Mutations at the interface of an antibody Fv with a bacterial anti-sigma factor antagonist

We start from an antibody Fv modelled against a bacterial anti-sigma factor antagonist. Its light chain lay along a strand of the target, while its heavy chain met the acidic end of a helix and the loop beyond it. Every structure and binding outcome here is a computed prediction, with no experimental measurement behind it.

The target: MAQVNRRTVGDVSIVALTGNITIGVGDVVLRGAVQDELNDGSTKILLDLKNVTTIDSSGIGELVSAYTTATNRGAKLKLVNLPPKIHDILAITQLITVFDVYDTEDEAVKSFA

The starting design: VH: QVQLQESGPGLVKPSETLSLTCTVSGFSVTSGKQHWVRQAPGKGLEWLGVIDGNGNTNYNTPFTSRLTISVDTSKNQFSLKLSSVTAADTAVYYCARQFHRAFDHWGQGTLVTVSS VL: EIVLTQSPDFQSVTPKEKVTITCRASQSVGNLLHWYQQKPDQSPKLLIKHATQLESGIPSRFSGSGSGTDFTLTINSLEAEDAATYYCQQTQSSQPTFGQGTKLEIK

A model of the two together, with the target as the first chain:
């Protein structure tokens, strides 16, 4: 089951996801977490995927939708700490180029400047 | 400038419904999340509930059967209704804005006394 | 429910001295822990958000530290106007909670 933990660095909202981002539960958790950040006034959102174990097509779709929603509301949504398995899934589906992806939180946070 | 102001009757009879309105200015009531918090005389702060710009609410567990929070976008207001009040509901009631997960602006508070 | 326990409940302090107030969470709240000041007959005022970030307009003598479960509010040189009750608050969970408060008085 997907879980969400939040923290901030400066004006960057960091949303850490844990577990499976899959149809029915994990995709809903991801959607809610991003919408909640946008509704809280956040304009710089960093999704930390370090502890994500798997993602399915519904989770991928929700990730794209979250990116699009953030962009349409004038915010920036970026990804950090992609596990190799998750990175490979995004690469195979040709969605890795849609997102701004960073290897470290420090690099990602600096990129919002 | 961001401001919140509570209004409503200061005296409510037991078993009746406590009803308060928070008027906001300097921001839209549909932007972000808006909270109600109360403080019984001489006691600490107690979170009651929240409403977001879509009308979604979340209430503190003991209050789920008695509490209704609603928003009126045309008046830039949000409201609290607490049914079946007792003397234990006597408190100062605050409205507050959530921004970046903190309550950055609060109303001045209004005392509501529950008495026969 | 995440319970926040402050210490001490009450402290009488001499002006110019350093004051430390602690807040312990029953489970990790990350850095989503905030500090409020409430003077008598006034609404709470945000001092510090996200454990360490000083709110605009708050004097630099106030500072916060900690993460996870253990947090500290420090007033480095107490002023007479700092006599108030201080509350910590977590907003990591969907039900925000407050500590019980710490009342500071001036000797």
């Amino acid at each position: 089951m997907a879980q969400v933990n939040r923290r901030t660095v400066g004006d960057v909202s960091i949303v850490a996801l844990t577990g499976n981002i899959t149809i029915g539960v994990g995709d809903v958790v991801l959607r809610g977490a991003v919408q909640d950040e946008l509704n809280d006034g956040s304009t710089k959102i960093l999704l930390d995927l370090k502890n994500v174990t798997t993602i399915d097509s519904s989770g991928i779709g929700e990730l794209v939708s979250a990116y699009t929603t953030a962009t349409n509301r004038g915010a920036k949504l970026k990804l950090v700490n992609l596990p190799p398995k998750i990175h490979d899934i995004l690469a195979i589906t040709q969605l890795i180029t849609v997102f701004d992806v960073y290897d470290t939180e420090d690099e990602a946070v600096k990129s919002f400047a | 400038q961001v401001q919140l102001q509570e209004s409503g009757p200061g005296l409510v009879k037991p078993s009746e419904t406590l009803s308060l309105t928070c008027t906001v200015s300097g921001f839209s009531v549909t932007s972000g999340k808006q909270h109600w918090v109360r403080q019984a005389p001489g006691k600490g702060l107690e979170w009651l509930g929240v409403i977001d710009g879509n009308g979604n609410t979340n209430y503190n567990t003991p209050f789920t059967s008695r509490l209704t929070i609603s928003v009126d976008t045309s008046k830039n207001q949000f409201s609290l209704k607490l049914s079946s009040v007792t003397a234990a509901d006597t408190a100062v009631y605050y409205c507050a804005r959530q921004f970046h997960r903190a309550f950055d602006h609060w109303g001045q508070g209004t005392l509501v006394t529950v008495s026969s | 429910e995440i319970v926040l326990t402050q210490s001490p409940d009450f402290q009488s302090v001499t002006p110019k001295e350093k004051v430390t107030i602690t807040c312990r969470a029953s489970q990790s709240v990350g850095n989503l822990l905030h500090w409020y000041q409430q003077k008598p007959d006034q609404s709470p005022k945000l001092l510090i958000k996200h454990a360490t970030q000083l709110e605009s307009g708050i004097p630099s003598r106030f500072s916060g530290s900690g993460s996870g479960t253990d947090f500290t509010l420090t007033i480095n040189s107490l002023e007479a106007e700092d006599a108030a009750t201080y509350y910590c608050q977590q907003t990591q969970s969907s039900q925000p909670t407050f500590g019980q408060g710490t009342k500071l008085e001036i000797k």

Numbering runs sequentially along each chain, without an antibody numbering scheme. At the helix, heavy-chain R101 formed salt bridges with target D36, E37 and D40. Heavy-chain K33 also paired with D36, and heavy-chain Q98 and H100 hydrogen-bonded to D40. Along the strand, light-chain N31, L32, H50 and Q92 covered target R6, R7 and T8. Each step was compared with the best design up to then, which we will call the parent.

Were the binder to take on light-chain L32W, the prediction went, the result would be a large loss of binding. This CDR-L1 leucine had rested against target R6, and with tryptophan the complex could not be placed reliably. The bulky ring may not have fitted there.

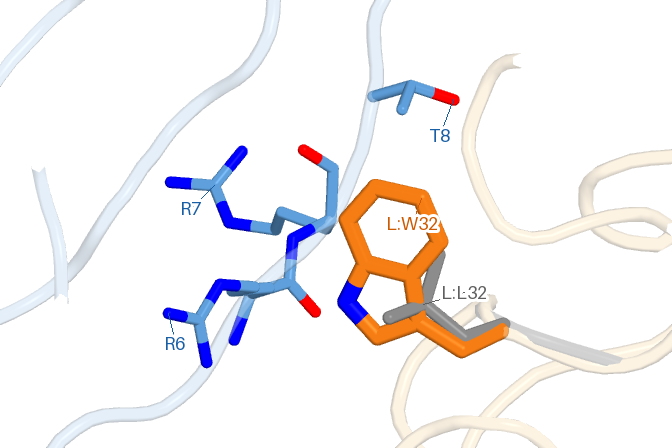
Light-chain L32W laid onto the parent's pose, with the old side chain in gray, the new one in orange and target R6, R7 and T8 in blue. Dashes in these pictures mark polar contacts in a single prediction; the text follows the consensus of the predictions, so the two can differ.

Applied to the parent, light-chain N31Q strongly disfavored predicted binding. The asparagine, also in CDR-L1, had touched target R7 and hydrogen-bonded to the backbone of T8. The variant had no dependable binding geometry. Glutamine carries the same amide one carbon farther out, so reach probably mattered.

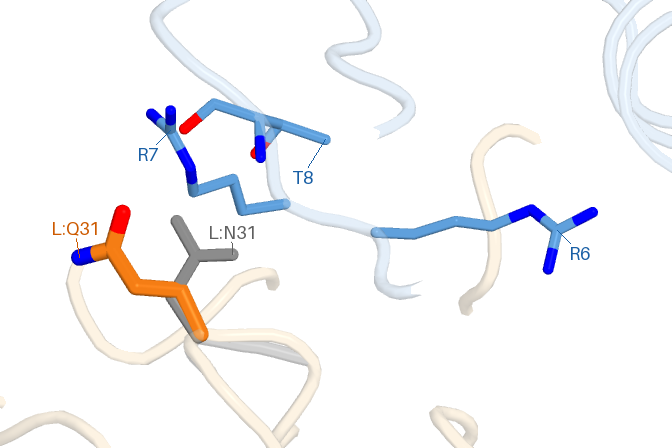
Light-chain N31Q laid onto the parent's pose, beside target R6, R7 and T8.

With heavy-chain H100R, the binder was predicted to hold the target far more firmly. At this CDR-H3 position, histidine had offered only backbone hydrogen bonds with target D40. Arginine kept those, lay against target D11 and G41, and hydrogen-bonded to S13 and S42. Its length and positively charged, hydrogen-donating tip plausibly suited this polar, acidic patch. The variant became the parent.

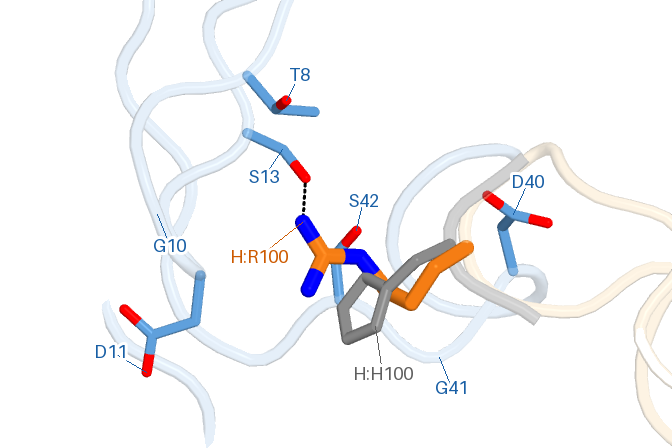
Heavy-chain H100R, with target D11, S13, D40, G41 and S42.

Computed binding by the heavy-chain R100N variant trailed that of the parent by a wide margin. No trustworthy arrangement of the complex emerged. A short, neutral amide presumably could not replace the arginine's reach toward target D11 and S13.

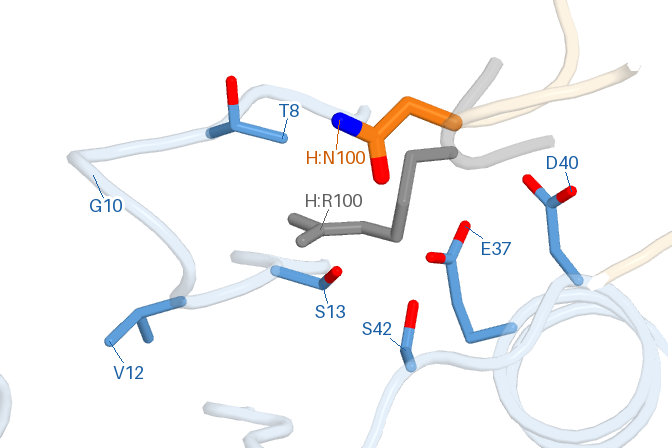
Heavy-chain R100N, with target S13, E37, D40 and S42.

Putting light-chain Q92S into the binder resulted in a large predicted loss of binding. The CDR-L3 glutamine had leaned on target R6 and hydrogen-bonded to its backbone, whereas serine, probably too short, made no lasting contact. Light-chain N31 gained contact with target T8, but heavy-chain R101 lost its salt bridge to target D40.

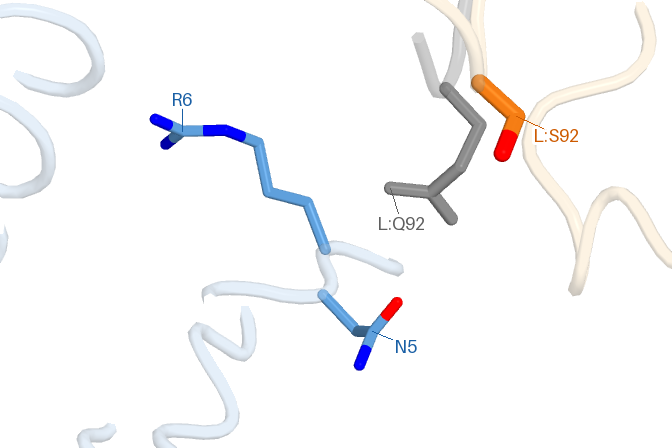
Light-chain Q92S, beside target N5 and R6.

Applied to the parent, heavy-chain N54D favored predicted binding. The CDR-H2 asparagine had had no consistent partner on the target. Aspartate hydrogen-bonded to target N39, and heavy-chain D52 now did so too, suggesting that carboxylates made good acceptors at this end of the helix. Meanwhile, heavy-chain R100 shifted its packing from target G41 to S42, and light-chain Q53 lost a hydrogen bond to the backbone of target G10. The mutation was carried forward alongside H100R.

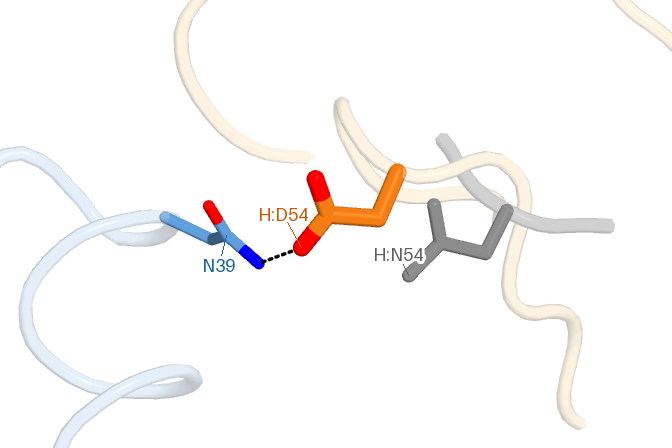
Heavy-chain N54D, beside target N39.

With heavy-chain R101H, the modelled binder held the target less firmly. In this CDR-H3 position histidine still hydrogen-bonded to target E37 and D40, and heavy-chain Q98 settled against D40. Gone, however, were the salt bridges to target D36, E37 and D40 and the packing against target R6. Pairing with the acidic helix seemed worth having, even with the like charge of R6 nearby.

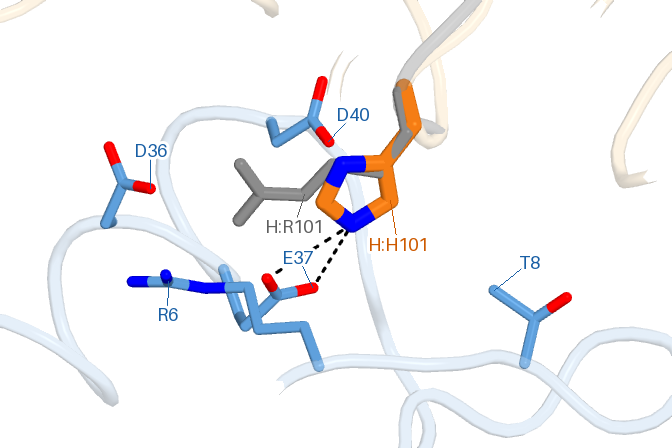
Heavy-chain R101H, with target R6, D36, E37 and D40.

Predicted binding by the heavy-chain D54H variant fell short of the parent's. Histidine did not steadily engage the target, and heavy-chain positions 52 and 54 both lost their hydrogen bonds to target N39. Heavy-chain R100 moved its packing back from target S42 to G41 and lost a bond to the D11 backbone, while light-chain Q53 regained its bond to target G10. This near reversal of the aspartate's effects supported a role for the carboxylate.

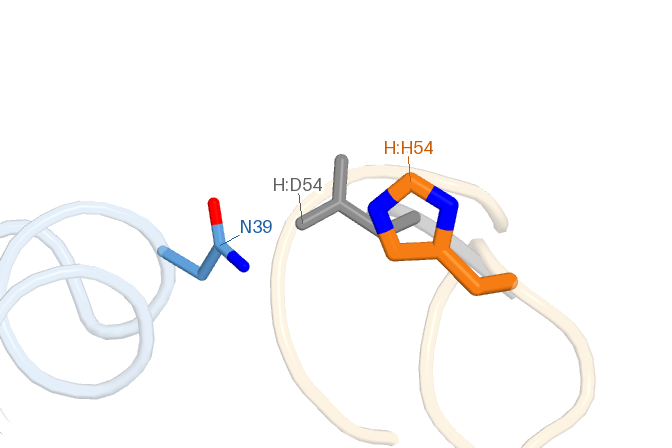
Heavy-chain D54H, beside target N39.

Had the binder taken on heavy-chain R100P, the expected result would have been a severe loss of binding. The arginine had tied target D11, S13 and S42 to a backbone pairing with D40, and the proline variant's placement was uncertain. Proline lacks both a polar side chain and a backbone amide hydrogen, and it may also have distorted the loop.

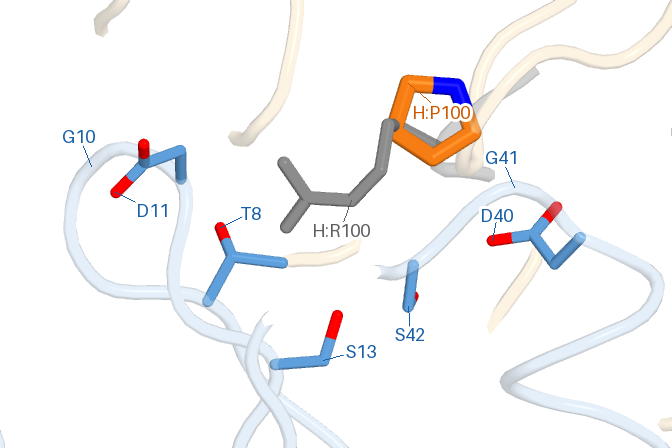
Heavy-chain R100P laid onto the parent's pose, with target D11, S13, D40 and S42.

Introduced into the parent, heavy-chain R100Y strongly disfavored computed binding. Yet tyrosine kept the backbone pairing with target D40, lay against T8, D11 and S42, and hydrogen-bonded to the target backbone from G10 through S13. These contacts did not explain the result. Losing the positive charge may have mattered, and a busy interface was no guarantee of a better design.

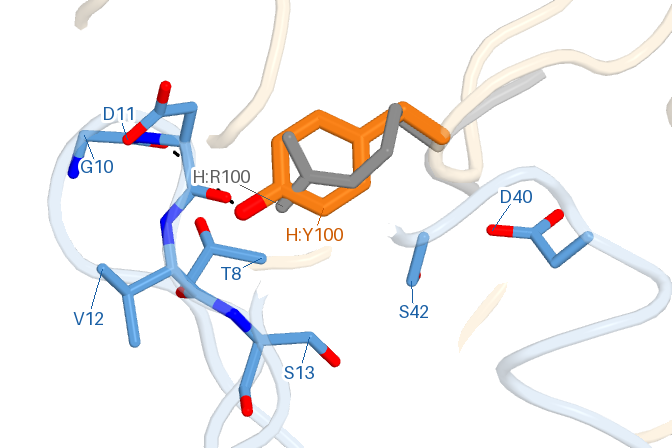
Heavy-chain R100Y, with target T8, G10, D11, V12, S13, D40 and S42.

With light-chain Q92S, now on the parent carrying heavy-chain N54D/H100R, the binder was predicted to hold the target much less firmly. Serine again gave up the glutamine's contacts with target R6. This time heavy-chain R100 also drew away from target S42, and heavy-chain R101 from target R6. The side effects differed between the two parents, which pointed to the glutamine's own contacts as the likely common cause.

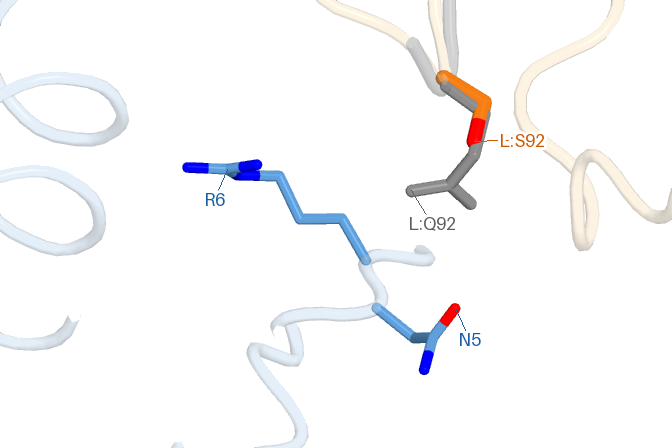
Light-chain Q92S, with target N5 and R6.

Modelled binding by the heavy-chain R100K variant lagged behind that of the parent. Lysine preserved the backbone bonds with target D40 and touched G41, but lost the contacts with D11, S13 and S42. The setback was smaller than with asparagine, proline or tyrosine. Charge therefore seemed to supply part of arginine's advantage, with its broad guanidinium group perhaps supplying the rest.

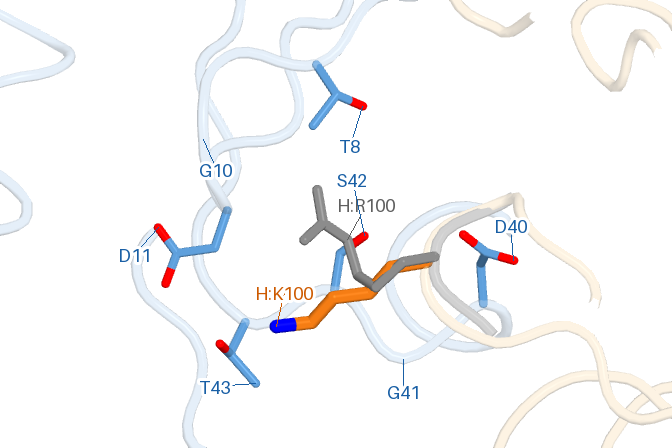
Heavy-chain R100K, with target D11, D40, G41 and S42.

Giving the binder light-chain H50Q brought a large loss of predicted binding. The CDR-L2 histidine had both touched target T8 and hydrogen-bonded to it. Glutamine stayed in contact without the bond, and heavy-chain R100 lost its packing against target S42. The rigid ring may have positioned a polar atom in a way the flexible amide could not.

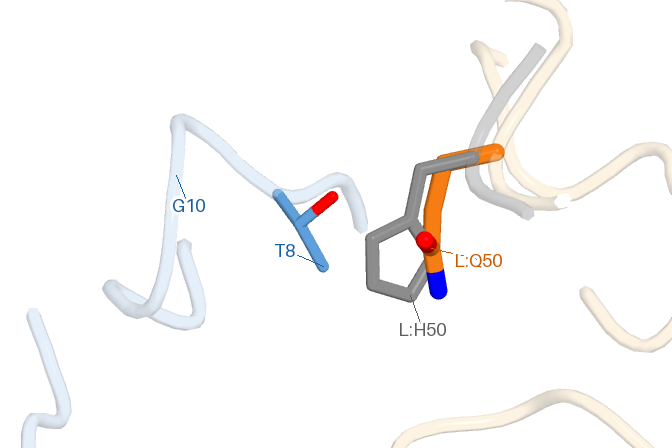
Light-chain H50Q, beside target T8 and G10.

Applied to the parent, light-chain G30N favored computed binding. The CDR-L1 glycine had made no persistent contact, whereas asparagine hydrogen-bonded to the backbone of target R6 and rested against R7. A small amide apparently extended the light chain's hold on the strand without displacing its neighbors. This variant became the parent.

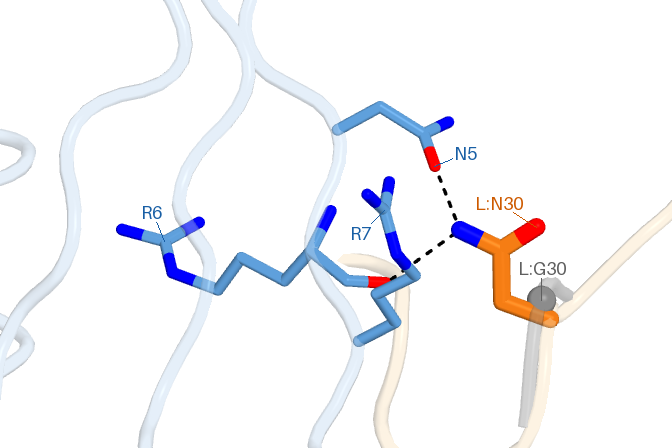
Light-chain G30N, beside target N5, R6 and R7.

With heavy-chain R101N, the binder was expected to hold the target less firmly. Asparagine hydrogen-bonded to target D40 but gave up the salt bridges along the helix, and heavy-chain R100 no longer lay against target S42. Heavy-chain Q98 gained packing against target D40, and light-chain T91 and Q92 gained backbone bonds to target R6. As with histidine, the new contacts apparently could not make up for the missing charge.

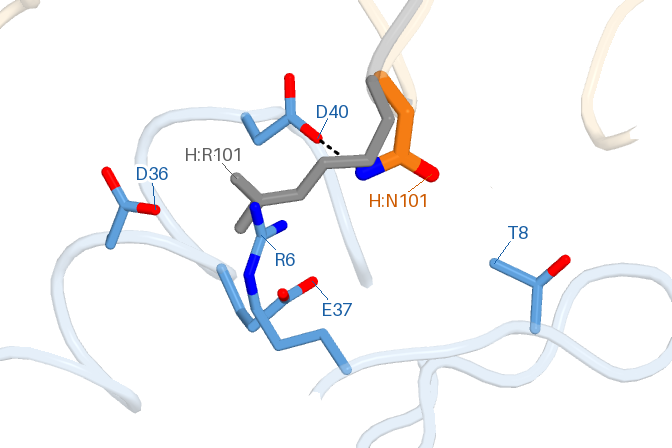
Heavy-chain R101N, with target R6, D36, E37 and D40.

The best design of the series carried heavy-chain N54D/H100R and light-chain G30N, and its predicted binding far surpassed that of the starting design.

Its sequence: VH: QVQLQESGPGLVKPSETLSLTCTVSGFSVTSGKQHWVRQAPGKGLEWLGVIDGDGNTNYNTPFTSRLTISVDTSKNQFSLKLSSVTAADTAVYYCARQFRRAFDHWGQGTLVTVSS VL: EIVLTQSPDFQSVTPKEKVTITCRASQSVNNLLHWYQQKPDQSPKLLIKHATQLESGIPSRFSGSGSGTDFTLTINSLEAEDAATYYCQQTQSSQPTFGQGTKLEIK

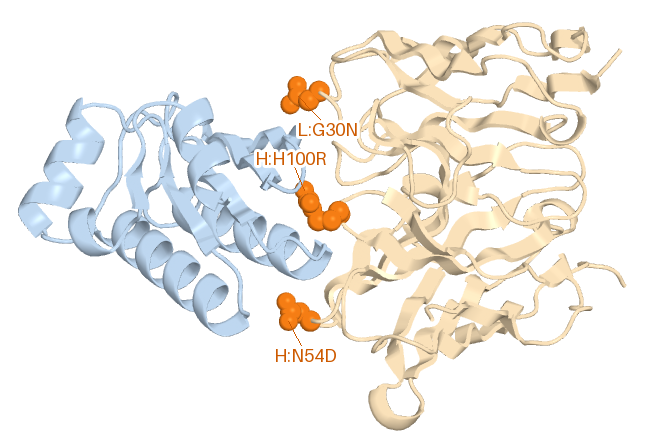
The whole final complex, with the target in pale blue, the binder in pale orange and the side chains of heavy-chain N54D/H100R and light-chain G30N as orange spheres.

So what did this target want from a binder? On the heavy chain, the predictions favored neighboring arginines in CDR-H3: R101 to pair with target D36, E37 and D40, and R100 to reach target D11, S13 and S42 while its backbone held D40. They also favored aspartate at heavy-chain 54, which joined D52 in bonding to target N39.

On the light chain, they favored side chains sized to the target strand from R6 to T8: asparagines at 30 and 31 and glutamine at 92 to bond with its backbone, leucine at 32 against R6, and histidine at 50 to bond with T8. The changes to avoid there were tryptophan's bulk at 32, a longer amide at 31, a short serine at 92 and glutamine in place of the ring at 50. On the heavy chain, the predictions argued against histidine at 54 and against giving up either arginine, even, at position 100, for a lysine of the same charge.